User: The target is Membrin-11-like from olive (Olea europaea subsp. europaea), possibly just one domain of it: MATGGGGNLSELYSNSKRLLLKTRDALERLERLEYKSSSVSSSLSTSNGVVSGTSDDPSIVIRRDIIQIQSLCSDMDRLWRSIAAKSQRDLWKIKVKQVAEEVDSLKASLDKYVSRHQ

The starting binder is a nanobody, numbered sequentially along its chain: QVQLQESGGGLVQAGGSLRLSCAASGTTVSDYVMGWYRQAPGKQREWVAGINLNGLKLYADFVKGRFTISRDNAKNTVFLQMNSLKPEDTAVYYCNRGGSFFERDSEPWGKGTQVTVSS

A model of the two together, with the target as the first chain:
């Protein structure tokens, strides 16, 4: 990813939305697997011993993406505050706040998932 | 083997519309986050729109409500309806299958479809 200068609030916002889509989907899939395992575990209790040996834990991957979105939010937060035109500053304040709220919700959901599986 | 074939591009005047299609084989579009990307000469490829398994749709900021992504699972095809086209939308448009959350992003790109918007 080559963000060549940072003054591009629109580009950062677009990247954050792309990552939100990916991250939301990954968390929903992870929770869906938990639900299936919980509701059908008596009939699908068998698991082979071949699940070990990978470092790509889904919760770790999701957390990394959340951290990246939070970093994008921090960058965007600095940029909208420096916009001179009030109408554009107010517009971007709302957009960035919405992204921050969405990523906070995803983080909370992941934290609950991880707590249930400690 | 996964193949993605984009079509529907062409030459259109500013303010016009085009509907792009992405026909997939060797994969099921409903099993992945599907996305549209574009690349103008001399610029980096940039994300345009995405749709996830549950039908949630998100768009890049520059879209500003002008484009709509959709999916037809029976045809194994993803679409991008582009309205109110501007010369700035001139680019080669690609669709791409995102990796699952257990896989890294390394999916193949198709040949793309050229969209040219004249002023």
């Amino acid at each position: 990813m080559a963000t060549g200068g940072g003054g591009n609030l629109s580009e950062l916002y677009s990247n954050s939305k792309r990552l939100l889509l990916k991250t939301r989907d990954a968390l929903e899939r992870l929770e869906r697997l938990e639900y299936k395992s919980s509701s059908v575990s008596s009939s699908l209790s068998t698991s082979n011993g071949v699940v070990s040996g990978t470092s790509d834990d889904p919760s770790i991957v999701i957390r990394r993406d959340i951290i990246q979105i939070q970093s994008l939010c921090s960058d965007m937060d600095r940029l909208w505050r420096s916009i001179a035109a009030k109408s554009q500053r107010d517009l971007w304040k709302i957009k960035v706040k919405q992204v921050a709220e969405e990523v906070d919700s995803l983080k909370a959901s992941l934290d609950k998932y991880v707590s249930r599986h400690q | 083997q996964v193949q993605l074939q984009e079509s529907g591009g062409g030459l259109v005047q500013a303010g016009g519309s085009l509907r792009l299609s992405c026909a997939a084989s060797g994969t099921t579009v409903s099993d992945y986050v599907m996305g549209w990307y574009r690349q103008a000469p001399g610029k980096q490829r940039e994300w345009v729109a995405g749709i996830n398994l549950n039908g949630l749709k998100l768009y890049a900021d520059f879209v500003k409500g002008r484009f709509t992504i959709s999916r037809d699972n029976a045809k194994n095809t993803v679409f991008l309806q582009m309205n109110s086209l501007k010369p700035e939308d001139t680019a080669v448009y690609y669709c791409n299958r995102g990796g699952s959350f257990f896989e890294r992003d390394s999916e193949p790109w198709g040949k793309g479809t050229q969209v040219t918007v004249s002023s």

Where does it sit?

Reply: It lies on a mostly helical, highly charged face of the target, centred on K17, L21, D25, E28 and R29, with S10, W92 and K95 toward one end and P58 toward the other. All three CDR loops and some framework residues take part. The structures here are models, so every effect on binding is a prediction rather than a measurement. Each trial is compared with the parent, the best design up to that point.

User: What does L53->S do in CDR2?

Reply: It is predicted to stabilize the complex. Leucine rests against target R29, whereas serine hydrogen-bonds to target D25 through both side chain and backbone. A small polar group probably suits this charged patch better. S53 joins the parent.

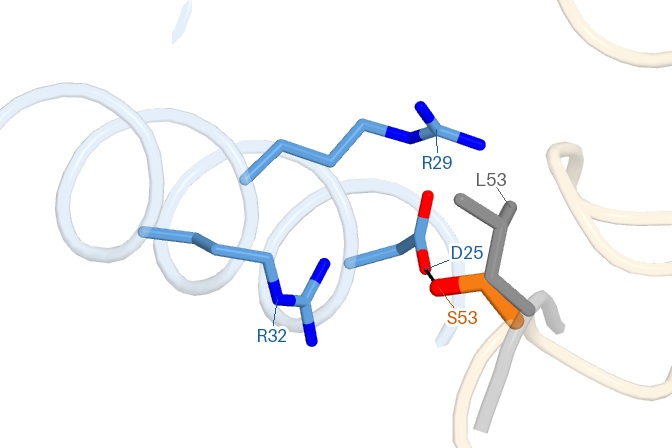
L53->S near target D25, R29 and R32, with the old side chain gray, the new one orange and target residues blue. Dashes in these pictures mark polar contacts in a single prediction; only those that persist from model to model count as bonds in the text.

User: And next door, N54->T?

Reply: Predicted binding is about the same. Asparagine hydrogen-bonds to target E28, while threonine only grazes E28 and R32, so that bond seems dispensable. The parent keeps N54.

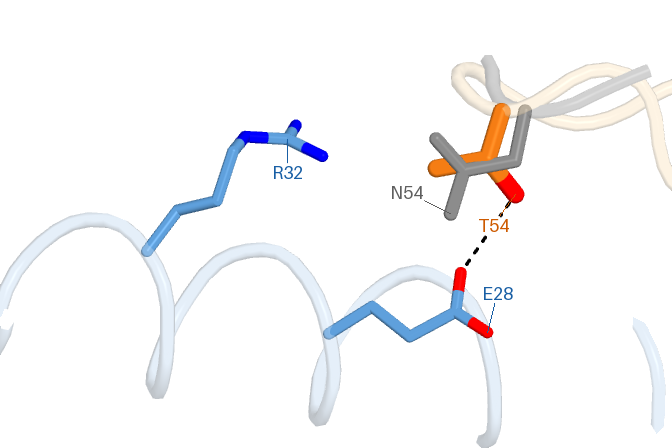
N54->T beside target E28 and R32.

User: What about V33->L in CDR1?

Reply: Predicted affinity rises. Valine lies against target L21 and D25, and the longer leucine also reaches K22. Binder N52 gains a hydrogen bond to target E28 too, suggesting that the fuller fit helps seat CDR2. This replacement is carried forward.

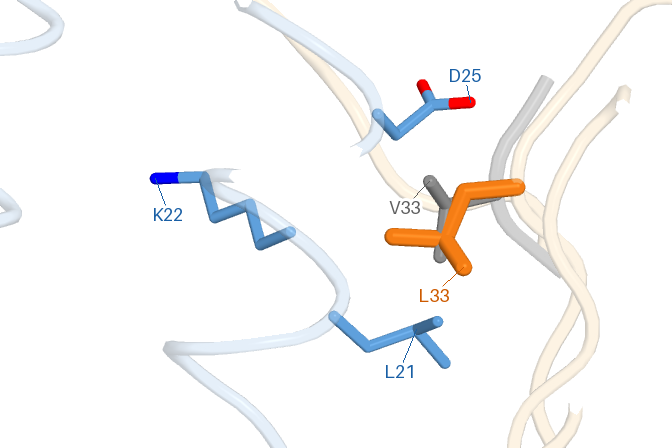
V33->L with target L21, K22 and D25.

User: How does S100->W fare in CDR3?

Reply: It is far less likely to bind, by the model. Serine just brushes target R29, and with tryptophan no reliable pose emerges. There may be too little room for the large ring, so S100 stays.

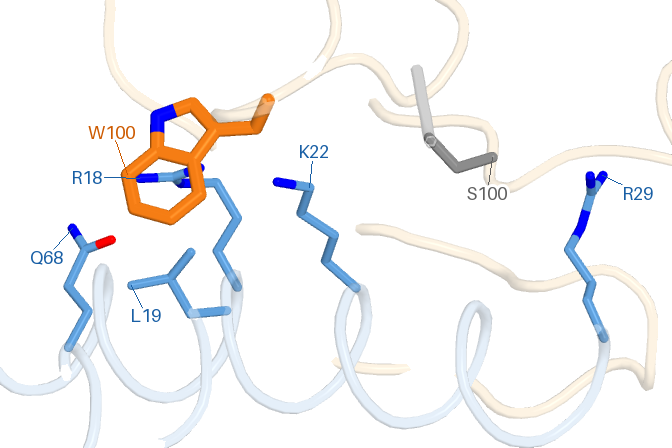
S100->W overlaid on the parent's pose, with target R18, K22 and R29 among the residues drawn.

User: And F101->W?

Reply: Predicted affinity holds steady. Phenylalanine contacts target P58 and V61, while tryptophan contacts target A26, L33 and P58. Either ring apparently serves on this nonpolar patch, and F101 remains.

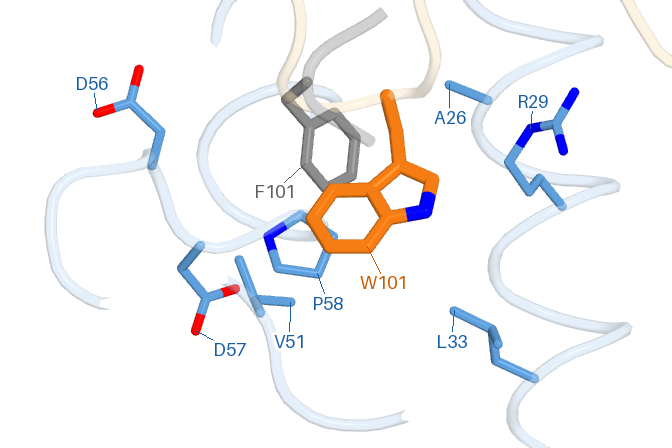
F101->W among target residues including A26, L33 and P58.

User: What happens with L33->A on the binder?

Reply: Predicted binding is much weaker. Leucine's packing against target L21, K22 and D25 gives way to an uncertain placement of the nanobody. A methyl group is probably too small to fill that space.

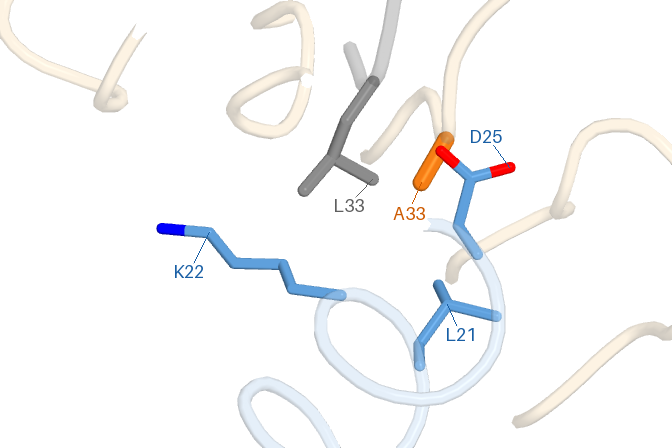
L33->A facing target L21, K22 and D25.

User: And L33->M?

Reply: This is expected to be a much weaker binder than the leucine parent, and the model finds no dependable pose. Methionine is hydrophobic and similar in size, but its flexible, unbranched chain may fit poorly against target L21, K22 and D25.

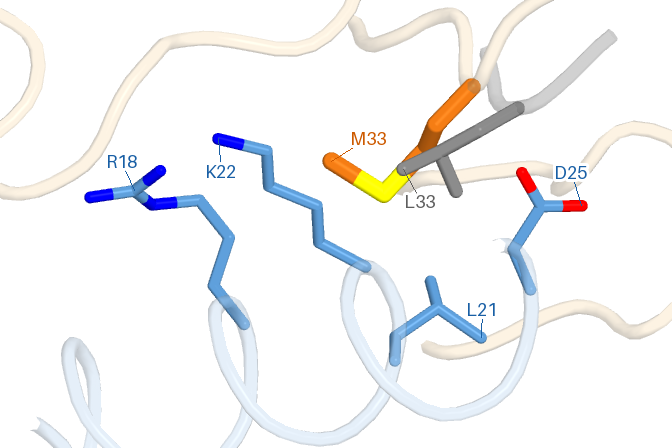
L33->M near target R18, L21, K22 and D25.

User: What about L33->F?

Reply: Predicted affinity falls sharply, again without a trustworthy pose. A rigid, flat ring may be too bulky for the space leucine occupies beside target L21. The parent retains leucine.

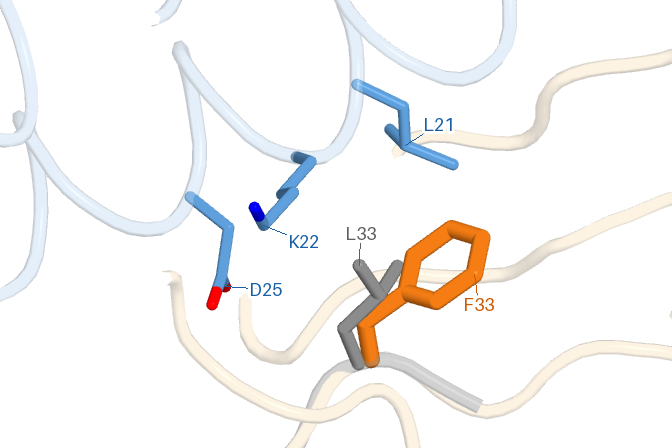
L33->F overlaid on the parent's pose, with target L21, K22 and D25.

User: In CDR3, what does R104->E do?

Reply: Predicted binding is stronger. Arginine has no lasting contact with the target, and glutamate only skims target K22. Removing a positive charge near this basic stretch may ease repulsion, though the contacts alone do not establish that. E104 enters the parent.

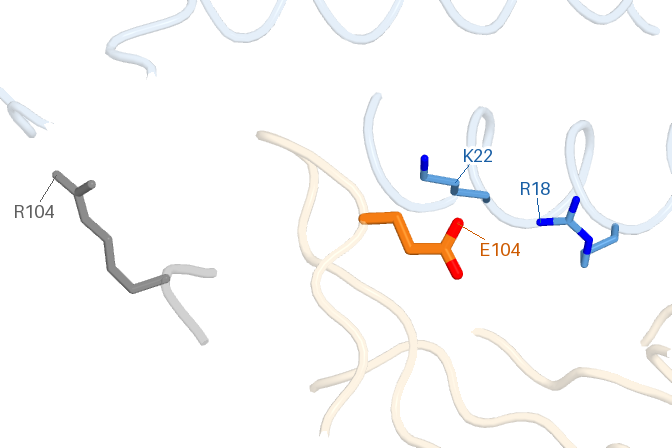
R104->E with the two designs superimposed, near target R18 and K22.

User: And its neighbour, E103->S?

Reply: The design is about as likely to bind, by the model. Neither side chain touches the target consistently, so this charge seems to matter little. E103 is kept.

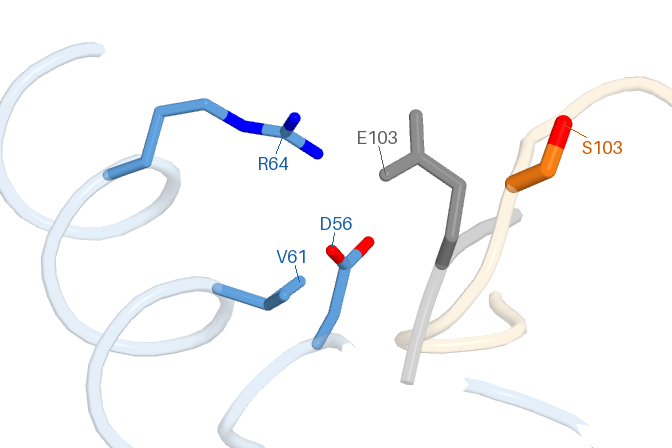
E103->S with target D56, V61 and R64.

User: How does N52->A turn out in CDR2?

Reply: It is predicted to destabilize the complex severely. Asparagine fits against target L21 and D25 and hydrogen-bonds to E28, while the alanine variant has no convincing pose. Losing both the packing and the polar amide is the likely cause, so N52 stays.

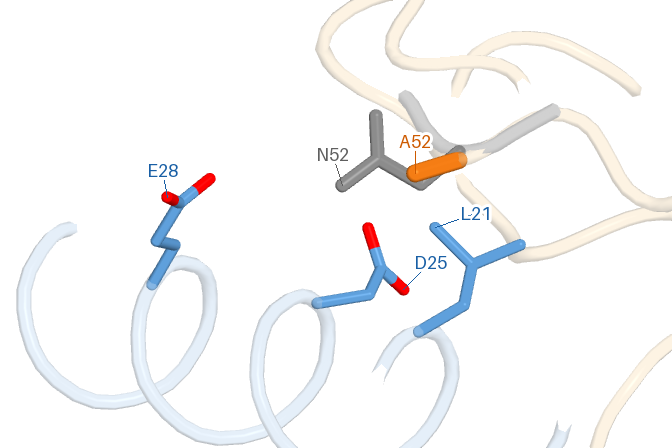
N52->A beside target L21, D25 and E28.

User: What about K57->T, also in CDR2?

Reply: Predicted affinity falls, and the parent keeps lysine. Neither residue makes a steady contact with the target, so the contacts do not explain the loss.

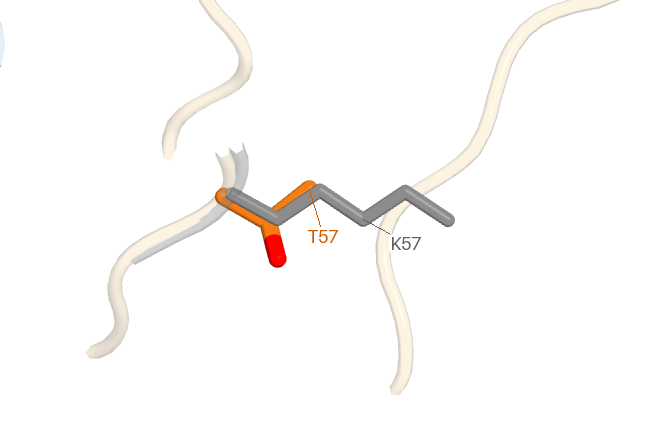
K57->T, with no target residue close enough to draw.

User: And N54->F?

Reply: This is expected to be a weaker binder. The ring lies against target D25, E28, R29 and R32, but the hydrogen bonds from binder N54 and N52 to E28 both disappear. Since threonine is tolerated here, the trouble is probably a bulky nonpolar group among charges. N54 remains.

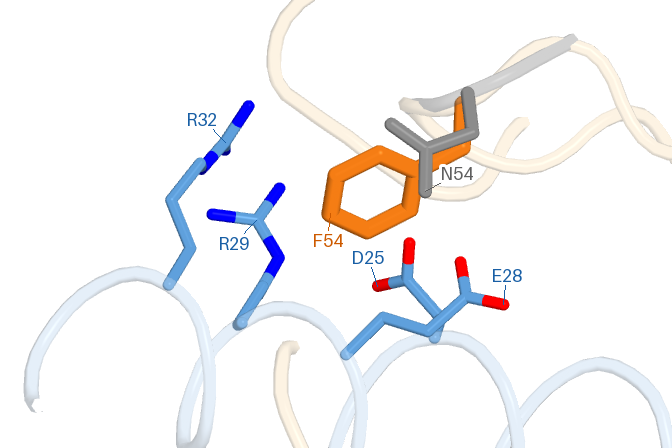
N54->F among target D25, E28, R29 and R32.

User: What does G50->K do at the start of CDR2?

Reply: Predicted binding is far weaker. Glycine sits just within reach of target L21. With lysine the nanobody takes a different pose, where the new side chain hydrogen-bonds to target S71 and forms a salt bridge with D75. The original pose probably has no room for it, and G50 is retained.

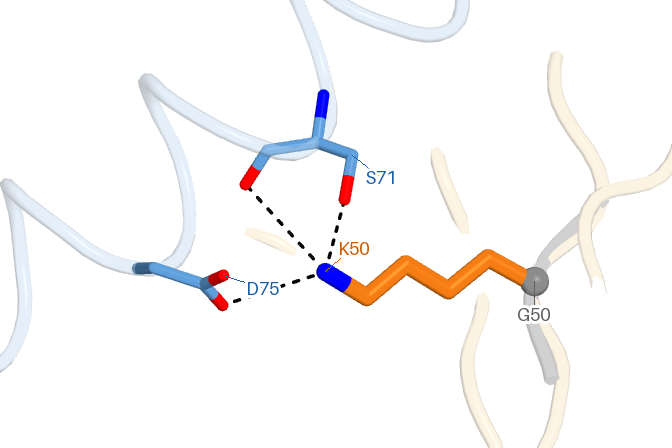
G50->K with the two designs superimposed, beside target S71 and D75.

User: Back in CDR1, how about L33->I?

Reply: The design is much less likely to bind, by the model. Isoleucine touches the same target L21, K22 and D25 as leucine, but binder N52 loses its hydrogen bond to E28. Branching next to the backbone, as in the starting valine, may seat the loops less well, though the contacts hardly account for so large a drop. Leucine stays.

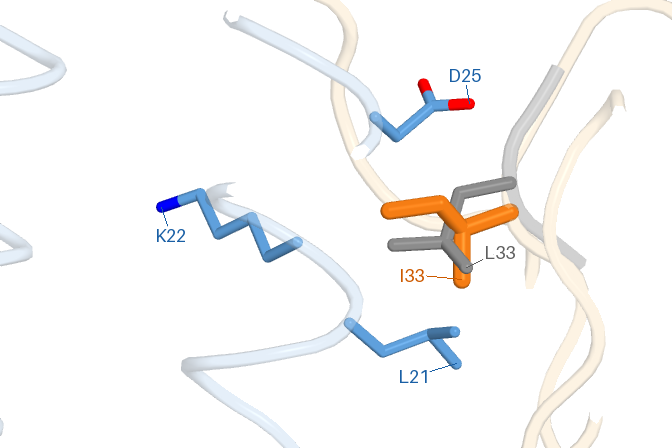
L33->I with target L21, K22 and D25.

User: And Y59->F, at the end of CDR2?

Reply: Predicted binding is essentially unchanged. Both rings make only glancing contact with target K17, so the hydroxyl seems unimportant. Binder F101 loses its contact with target A26 at no evident cost. The parent keeps Y59.

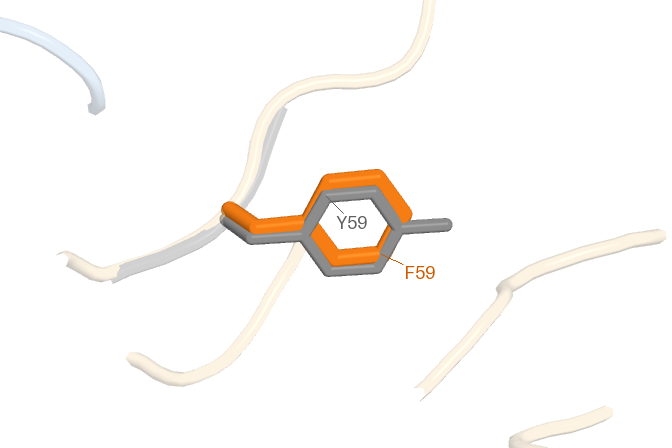
Y59->F, with no target residue near enough to show.

User: What about E104->P in CDR3?

Reply: Predicted affinity stays level, and E104 is kept. Proline gives up the faint contact with target K22. Because an uncharged residue does about as well, the earlier gain probably owes more to removing arginine than to adding glutamate.

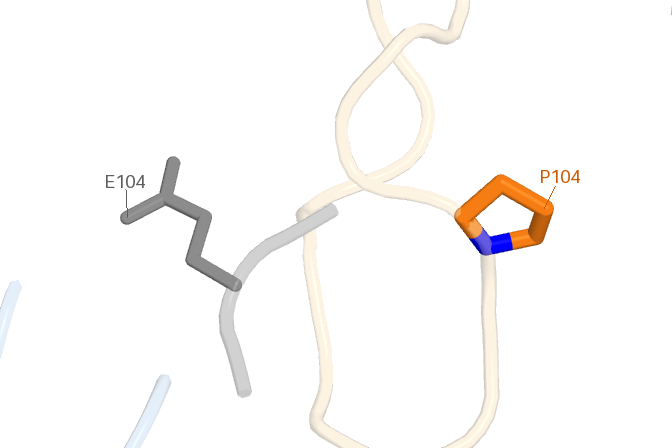
E104->P with the two designs superimposed and no target residue close enough to draw.

User: Which design comes out best overall?

Reply: The one carrying V33->L + L53->S + R104->E. It is expected to be a much stronger binder than the start, and its interface is modelled with confidence, with binder S53 hydrogen-bonding to both target D25 and R32.

Its sequence is: QVQLQESGGGLVQAGGSLRLSCAASGTTVSDYLMGWYRQAPGKQREWVAGINSNGLKLYADFVKGRFTISRDNAKNTVFLQMNSLKPEDTAVYYCNRGGSFFEEDSEPWGKGTQVTVSS

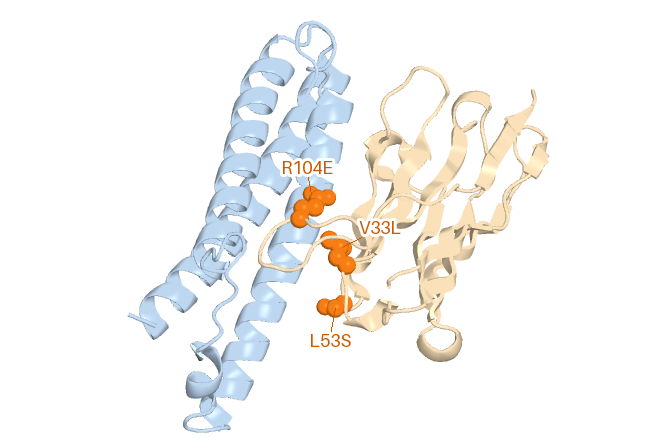
The whole final complex, with the target pale blue, the binder pale orange and the side chains that differ from the start as orange spheres.

User: So what does this target want from a binder?

Reply: The predictions favor a close fit around target L21, with polar partners for nearby D25, E28 and R32. On the binder, that means leucine specifically at 33, glycine at 50, asparagine at 52, serine at 53 and a modest polar side chain at 54. Either phenylalanine or tryptophan at 101 covers the patch around target P58.

Binder W47, L56 and L58 add packing along the target helix, and D31 bonds to target R29 through its backbone. Binder D61 hydrogen-bonds to target S10 and pairs with K95, while F102 touches target P58. No trial tests how much these contribute.

The predictions argue against alanine, methionine, phenylalanine or isoleucine at binder position 33, and against lysine at 50, alanine at 52, phenylalanine at 54, threonine at 57, tryptophan at 100 and arginine at 104. Around target L21, the exact shape of a side chain appears to matter more than hydrophobicity alone.